Side-chain swaps in a minibinder against a bacterio-opsin activator

The target is a bacterio-opsin activator from Thermotogaceae, or possibly one domain of it.

Target sequence: MILEPRPSNTGKQIEQLATKVLLRSIELLGGLSKLAQHRNLTWLASLARACIAVVLKEEYMKTEKEIAEYLGVSTASVRNMLRANVDVVKEKLADLDKLSEEEKGELKTHTAGAVAKLAYRLVKQEQNTDTLIEGLSAGEAGWSV

Starting minibinder: FHMSPRQQRRLERLAERYPIVTAQIVRKYEKEIRRRGADALASALMDFALDLIEQLIDIFDNN

In silico complex, binder last:
């Protein structure tokens, strides 16, 4: 079954979280101004697909087939996004100019997937921190860094 | 910063279709875009932000 036509709150939750993950992915890649200077418009599409794929997988437990149907891409593409190695991308993010050279015209699916996975983790960590900041006035633990 | 009439129409169309997504992205980048004023960079950043919104919406519409 494809993802249901949007029930009002579930569809909005997917869209809102995917947007947050995408904005964080852009920060990881050096920010809006850097991407605009490099005219990386094709990267936006690749990154958007990867961010949505990660959200559907991690928040809604969708299968690779269901995600591929949602995105309008092959299951092989989804698999490449979701199996991407975050540790390799962390190393590449230390040198964004080198990454830009390696990913000339379009961000590769595994690179986009790894960036999106890292961004998703940070967004979820941020959400938990925001909750704990409110709870810190009540003495709750959770401030790890 | 003043959006061109074309940029304003595009933003209005995107906001009409996906007000929450559009607002998230505009709110995220509005300070940076406004800070640049009438700079050519500010206009390019607005175009890129509009392109970003459009990429997301194109995916959301296709399912």
């Amino acid at each position: 079954m494809i993802l249901e036509p949007r029930p009002s709150n579930t569809g909005k939750q997917i869209e809102q979280l995917a947007t947050k993950v995408l904005l964080r992915s852009i920060e990881l890649l050096g920010g809006l101004s850097k991407l605009a200077q490099h005219r990386n418009l094709t990267w936006l599409a690749s990154l958007a697909r990867a961010c949505i794929a990660v959200v559907l997988k991690e928040e809604y437990m969708k299968t690779e087939k269901e995600i591929a149907e949602y995105l309008g891409v092959s299951t092989a593409s989804v698999r490449n996004m979701l199996r991407a190695n975050v540790d390799v991308v962390k190393e590449k993010l230390a040198d964004l100019d080198k990454l830009s050279e390696e990913e000339k015209g379009e961000l590769k699916t595994h690179t986009a997937g790894a960036v999106a996975k890292l961004a998703y983790r940070l967004v979820k960590q941020e959400q938990n921190t925001d909750t704990l900041i409110e709870g810190l006035s009540a003495g709750e633990a959770g401030w790890s860094v | 910063f003043h959006m061109s009439p074309r940029q304003q129409r595009r933003l209005e169309r995107l906001a009409e279709r996906y007000p929450i997504v559009t607002a998230q992205i505009v709110r995220k980048y509005e300070k940076e875009i406004r800070r640049r004023g009438a700079d050519a960079l500010a206009s390019a950043l607005m175009d890129f932000a509009l392109d970003l919104i459009e990429q997301l919406i194109d995916i959301f519409d296709n399912n």

Every structure and binding effect described here is a computational prediction, not a measurement.

1. The swap Y18R is predicted to stabilize the complex. In a binder loop, tyrosine simply rests against target E15. Arginine keeps that contact and adds a salt bridge, so pairing with the glutamate's negative charge probably accounts for the gain. This variant becomes the parent.

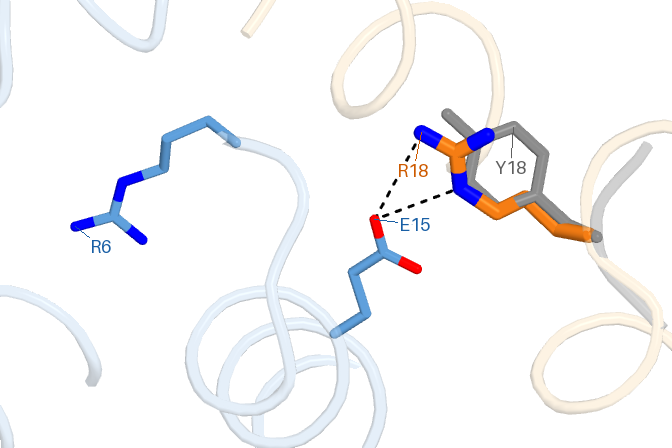
Y18R near target R6 and E15, with the old side chain gray, the new one orange and target residues blue. Dashes in these pictures mark polar contacts in a single prediction; only those that persist from model to model count as bonds in the text.

2. With I20T, R27E and A38L together, the design ranks far lower than the parent. Threonine touches target Q16 as isoleucine did, binder position 27 has no lasting contact either way, and the new leucine only grazes target S33. Binder Y29 loses target L23, but these modest shifts do not explain so large a drop.

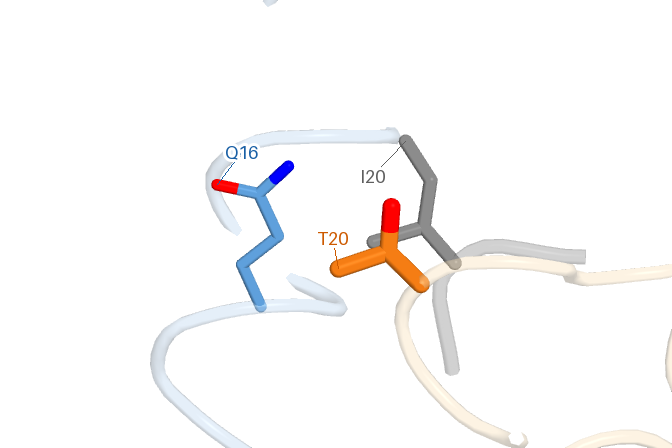
I20T beside target Q16.

3. Combining A44V, A49S and N63Q is predicted to destabilize the complex severely, and no reliable binding arrangement emerges. In the parent, binder A44 only brushes target R39, A49 target L32, and N63 the region around target Y70. Extra bulk or polarity at the helical alanines may be disruptive, but no swap can be singled out.

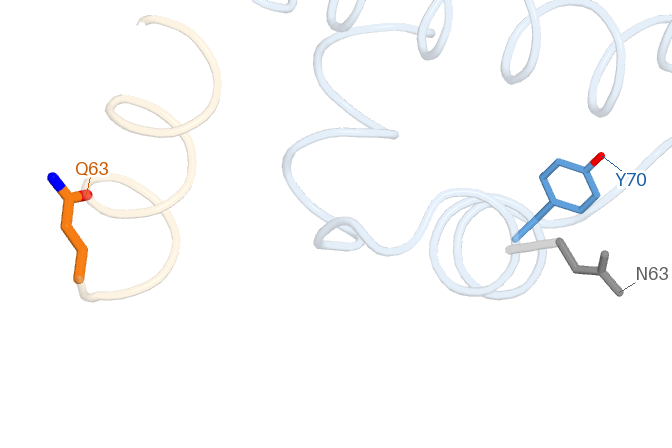
N63Q near target Y70, with the variant laid onto the parent's pose.

4. The set K28R, Y29L and R36Y ranks far lower. Arginine forms a salt bridge with target E27, but leucine gives up the tyrosine's contact with target L23, and position 36 loses its hydrogen bond to target S33. Binder L52 also parts from target L22 and I26, suggesting looser hydrophobic packing.

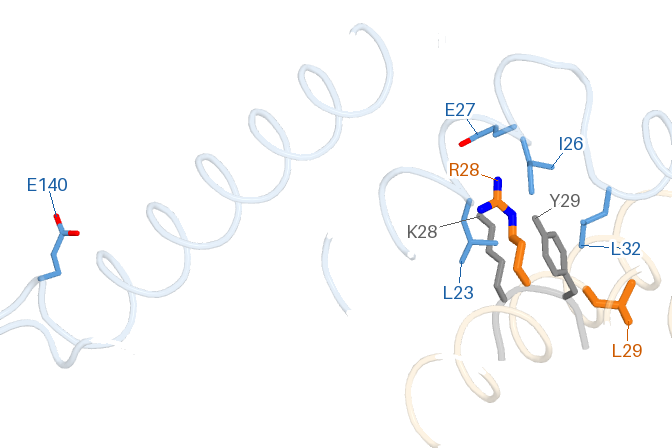
K28R and Y29L with target L23, I26, E27, L32 and E140.

5. K28R alone leaves the ranking essentially unchanged, and the parent stays. Like lysine, arginine lies against target L23 and E27, and its added salt bridge to E27 brings no evident benefit. The loss in trial 4 therefore seems to require at least one of the other swaps.

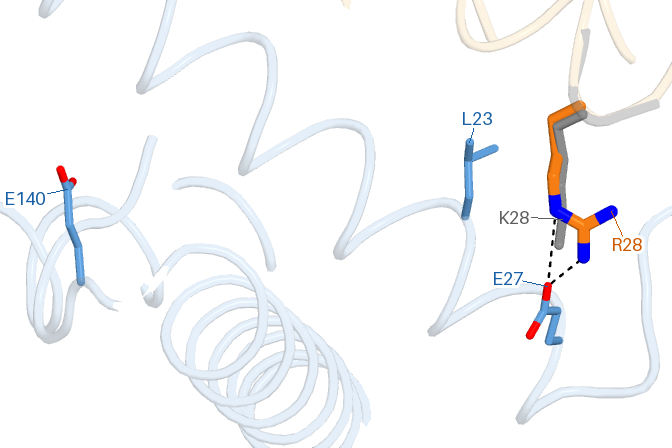
K28R with target L23, E27 and E140.

6. A large destabilization is predicted for F60N, which yields no dependable pose. The parent's phenylalanine, in the binder's third helix, packs against target E15 and I52. Asparagine is smaller and polar, and is probably a poor substitute for a ring covering nonpolar surface.

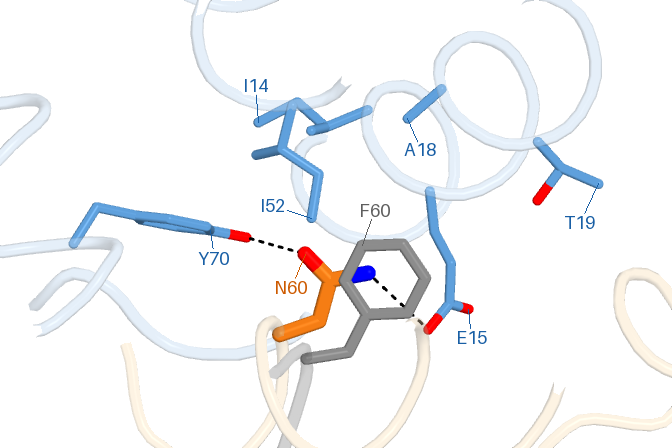
F60N among target I14, E15, A18, T19, I52 and Y70.

7. Q24R, Y29L and L52M together rank far lower, and the binder cannot be placed with confidence. In the parent, Q24 hydrogen-bonds to the backbone of target Q16, Y29 covers target L23 and L32, and L52 meets target L22, I26 and L44. Polar and hydrophobic contacts are both at stake, so the cause remains open.

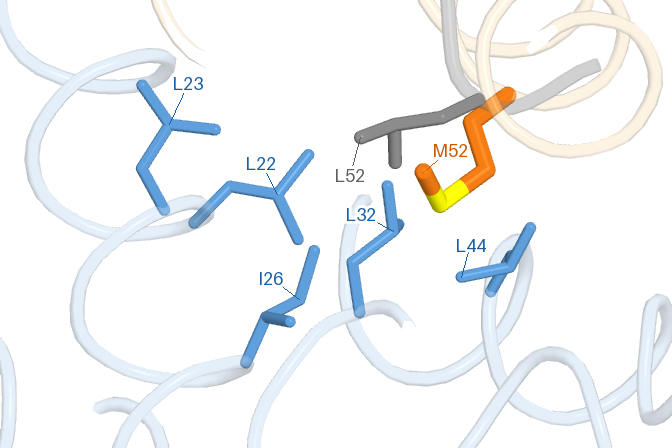
L52M near target L22, L23, I26, L32 and L44, with the variant laid onto the parent's pose.

8. H2S, K28A and Q55I together are predicted to stabilize the complex. Where glutamine only skimmed target L44 and A45, isoleucine packs against both and against L41, a plausible gain on a hydrophobic patch. Alanine keeps target L23 while giving up E27, and binder position 2 stays clear of the target. Binder Y29 loses its contacts. No swap is tested alone, so the credit is shared, and all three pass into the new parent.

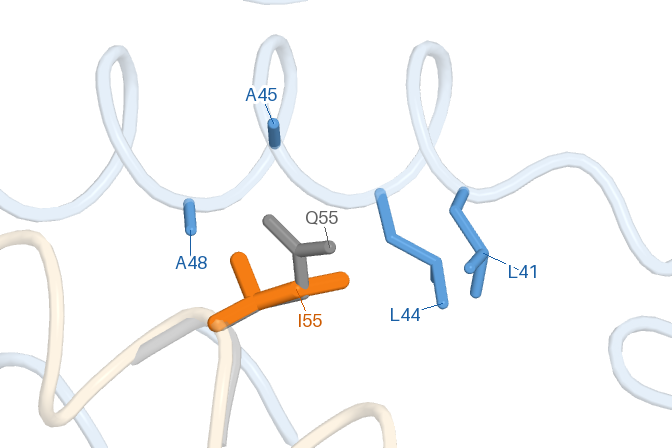
Q55I with target L41, L44, A45 and A48.

9. M46L makes no appreciable difference to the ranking and is not kept. Although it lies in the binder's third helix, neither side chain makes steady contact with the target, and one nonpolar residue appears to serve as well as the other.

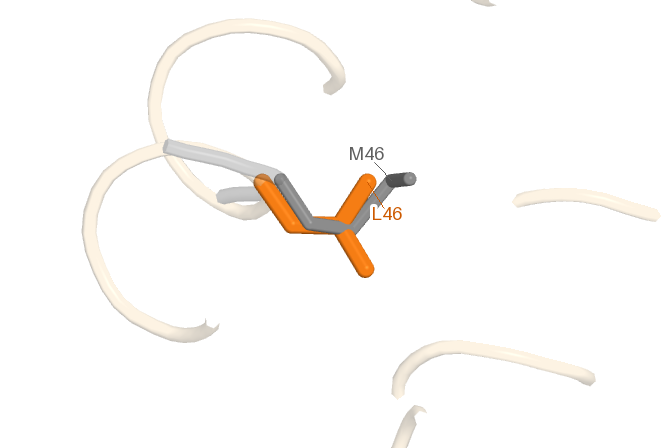
M46L, with no target residue close enough to be drawn.

10. The design carrying R18N, I25S and D51T ranks far lower and has no trustworthy pose. Asparagine cannot reproduce the salt bridge to target E15, serine offers target T19 less nonpolar surface than isoleucine, and threonine alters the side chain against target L41. Any of these could contribute.

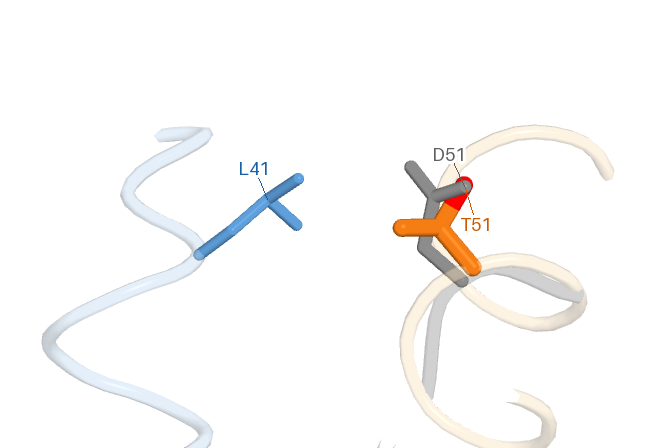
D51T near target L41, with the variant laid onto the parent's pose.

11. I25H is predicted to destabilize the complex greatly. Isoleucine, in the binder's second helix, packs against target T19, while histidine also reaches L22 and L23. Neighbouring binder Q24, however, loses its hydrogen bond to the backbone of target Q16. A polar ring probably suits this leucine-lined spot poorly and disturbs the fit nearby.

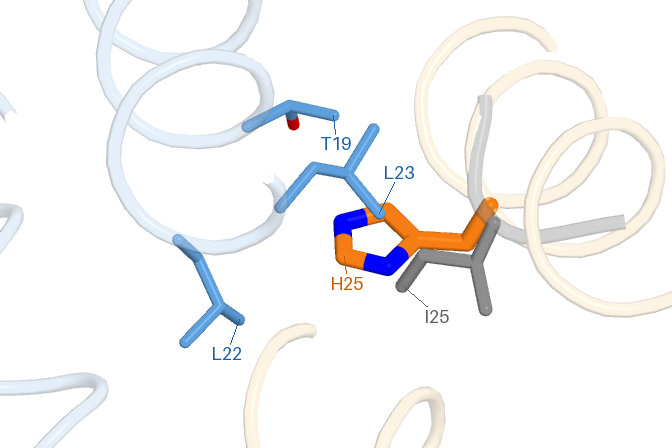
I25H with target T19, L22 and L23.

12. With I20T, V21A and N63Q, the design ranks about level with the parent, which is retained. Threonine keeps target Q16, position 21 gains a hydrogen bond from its backbone to target E15, and glutamine touches target Y70 without the asparagine's hydrogen bond. I20T and N63Q are tolerated in this setting, hinting that their companions mattered in trials 2 and 3.

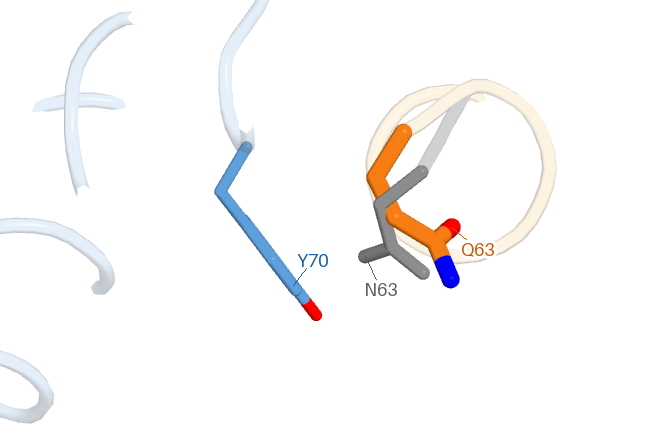
N63Q beside target Y70.

13. The combination of I25A, L45M and F48Y ranks lower. Alanine loses target T19 and scarcely reaches L23. Methionine adds target S33, and tyrosine adds target R39 and L41, but binder E32 loses its hydrogen bond to S33. Either that loss or the shrinkage at position 25 could outweigh the new contacts.

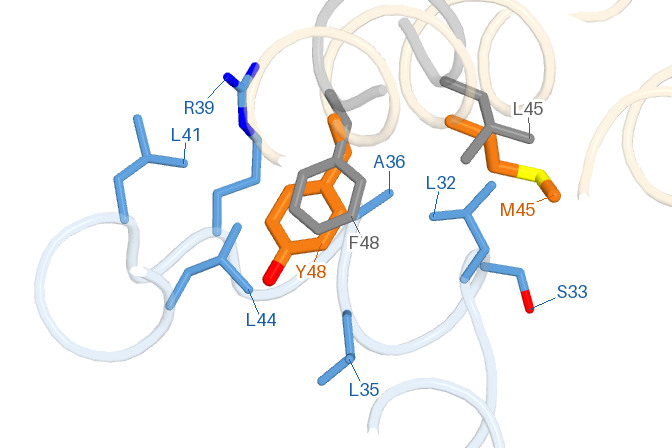
F48Y and L45M with target L32, S33, L35, A36, R39, L41 and L44.

14. A28N, R36E and F48M are together predicted to destabilize the complex sharply, leaving its geometry uncertain. They put a polar group where alanine met target L23, reverse the charge beside target S33, and remove the ring that covered target L32, L35, A36 and L44. The ring is a plausible suspect, though its loss is not isolated.

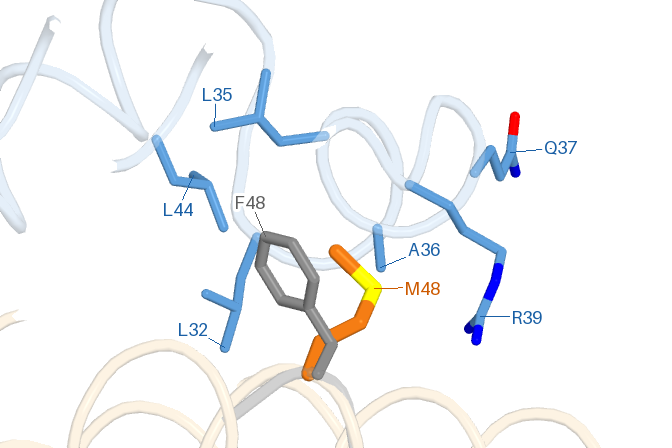
F48M near target L32, L35, A36, Q37, R39 and L44, with the variant laid onto the parent's pose.

15. F60G ranks far below the parent. Phenylalanine packs against target E15, I52 and Y70, whereas glycine loses I52 and hardly touches the others. Glycine may also weaken the helix, but the similar result with asparagine points to a need for a large hydrophobic side chain.

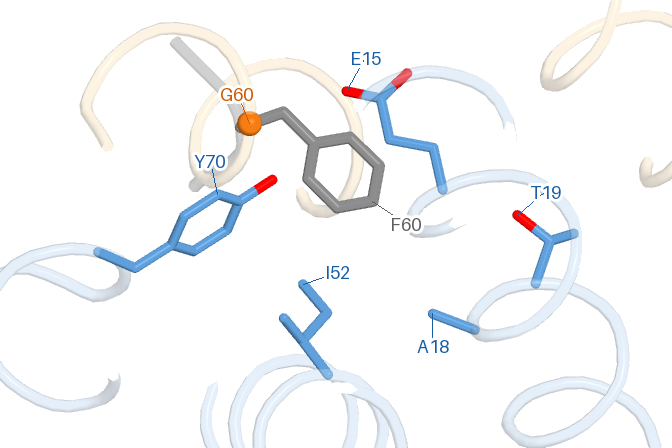
F60G among target E15, A18, T19, I52 and Y70.

16. I59Y is predicted to destabilize the complex. Tyrosine keeps the isoleucine's contact with target I52, extends to A48, R49 and L71, and hydrogen-bonds to R49. Binder I55 meanwhile loses target L41. The ring may shift the third helix unfavorably, but the contacts alone do not explain the decline.

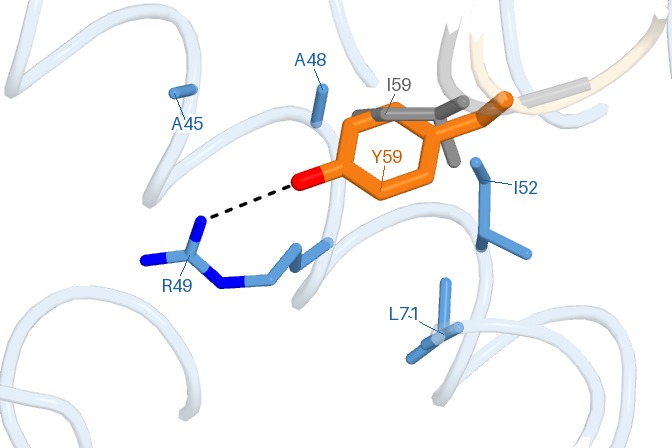
I59Y with target A45, A48, R49, I52 and L71.

17. The E32M variant ranks lower. The binder's glutamate touches target L32 and hydrogen-bonds to S33, while methionine retains only L32. Binder R36 loses target S33 as well, which suggests that this edge of the site prefers a polar partner.

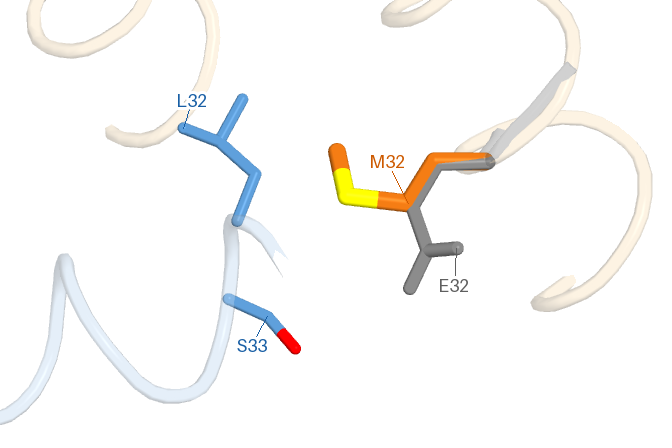
E32M beside target L32 and S33.

18. F48Y by itself is predicted neither to stabilize nor to destabilize the complex noticeably, and is not adopted. Tyrosine preserves the ring's packing, adds target N40 and L41, and hydrogen-bonds to the backbone of target L35 and N40. Those bonds may only repay the cost of taking the hydroxyl out of water. The decline in trial 13 thus probably involves I25A or L45M.

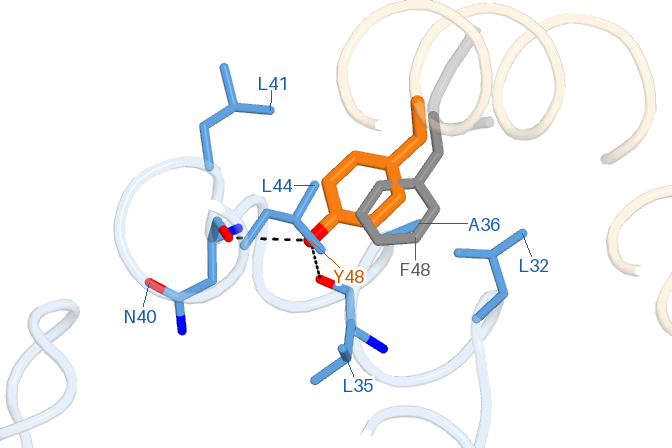
F48Y with target L32, L35, A36, N40, L41 and L44.

19. The reversal R18Y ranks lower, so arginine stays. Tyrosine still rests against target E15, but the salt bridge disappears. This mirrors trial 1 in a different parent and supports charge pairing as the explanation.

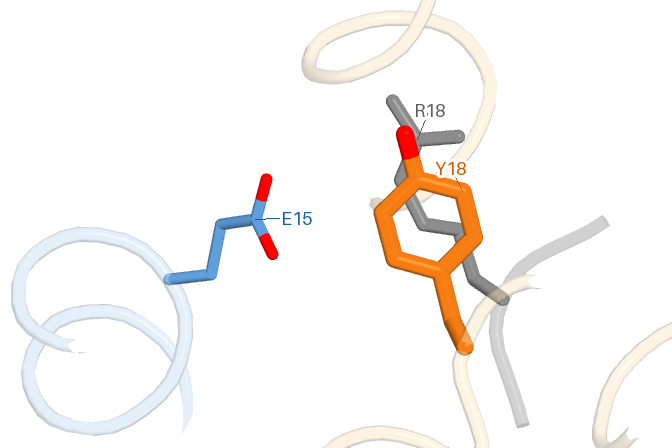
R18Y beside target E15.

The best design is the variant from trial 8, carrying H2S, Y18R, K28A and Q55I. It ranks far higher than the starting minibinder, and its interface is predicted with confidence.

Final sequence: FSMSPRQQRRLERLAERRPIVTAQIVRAYEKEIRRRGADALASALMDFALDLIEILIDIFDNN

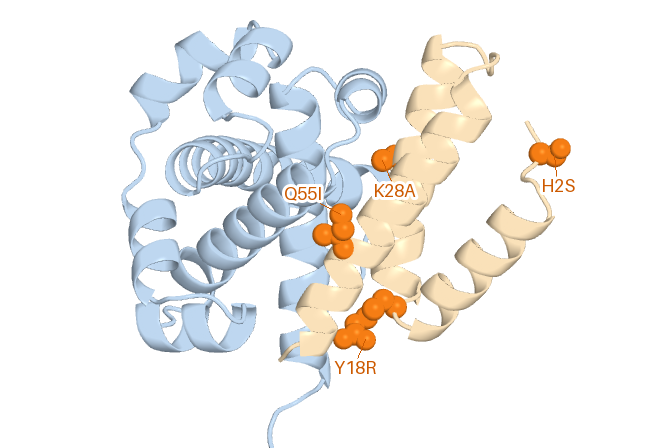
The final complex, with the target pale blue, the binder pale orange and side chains that differ from the start as orange spheres.

The predictions favor a binder that lays hydrophobic side chains across the target's helices and matches the polar groups around them. Single swaps support arginine at binder position 18 for target E15, a large hydrophobic ring at 60 for target I52, and a hydrogen-bonding glutamate at 32 for target S33. They also favor isoleucine at 25, against target T19, and at 59, against target I52. At binder position 48, either phenylalanine or tyrosine suits the patch around target L32, L35 and L44.

The modelled interface also rests on binder L52 and L56 against target L22, I55 against target L41, L44 and A45, and Q24 at the backbone of target Q16, although none is tested alone. The changes to avoid are a small or polar residue at binder position 60, histidine at 25, tyrosine at 59, methionine at 32 and loss of the positive charge at 18. Added contacts do not by themselves improve predicted binding, particularly when existing ones are displaced.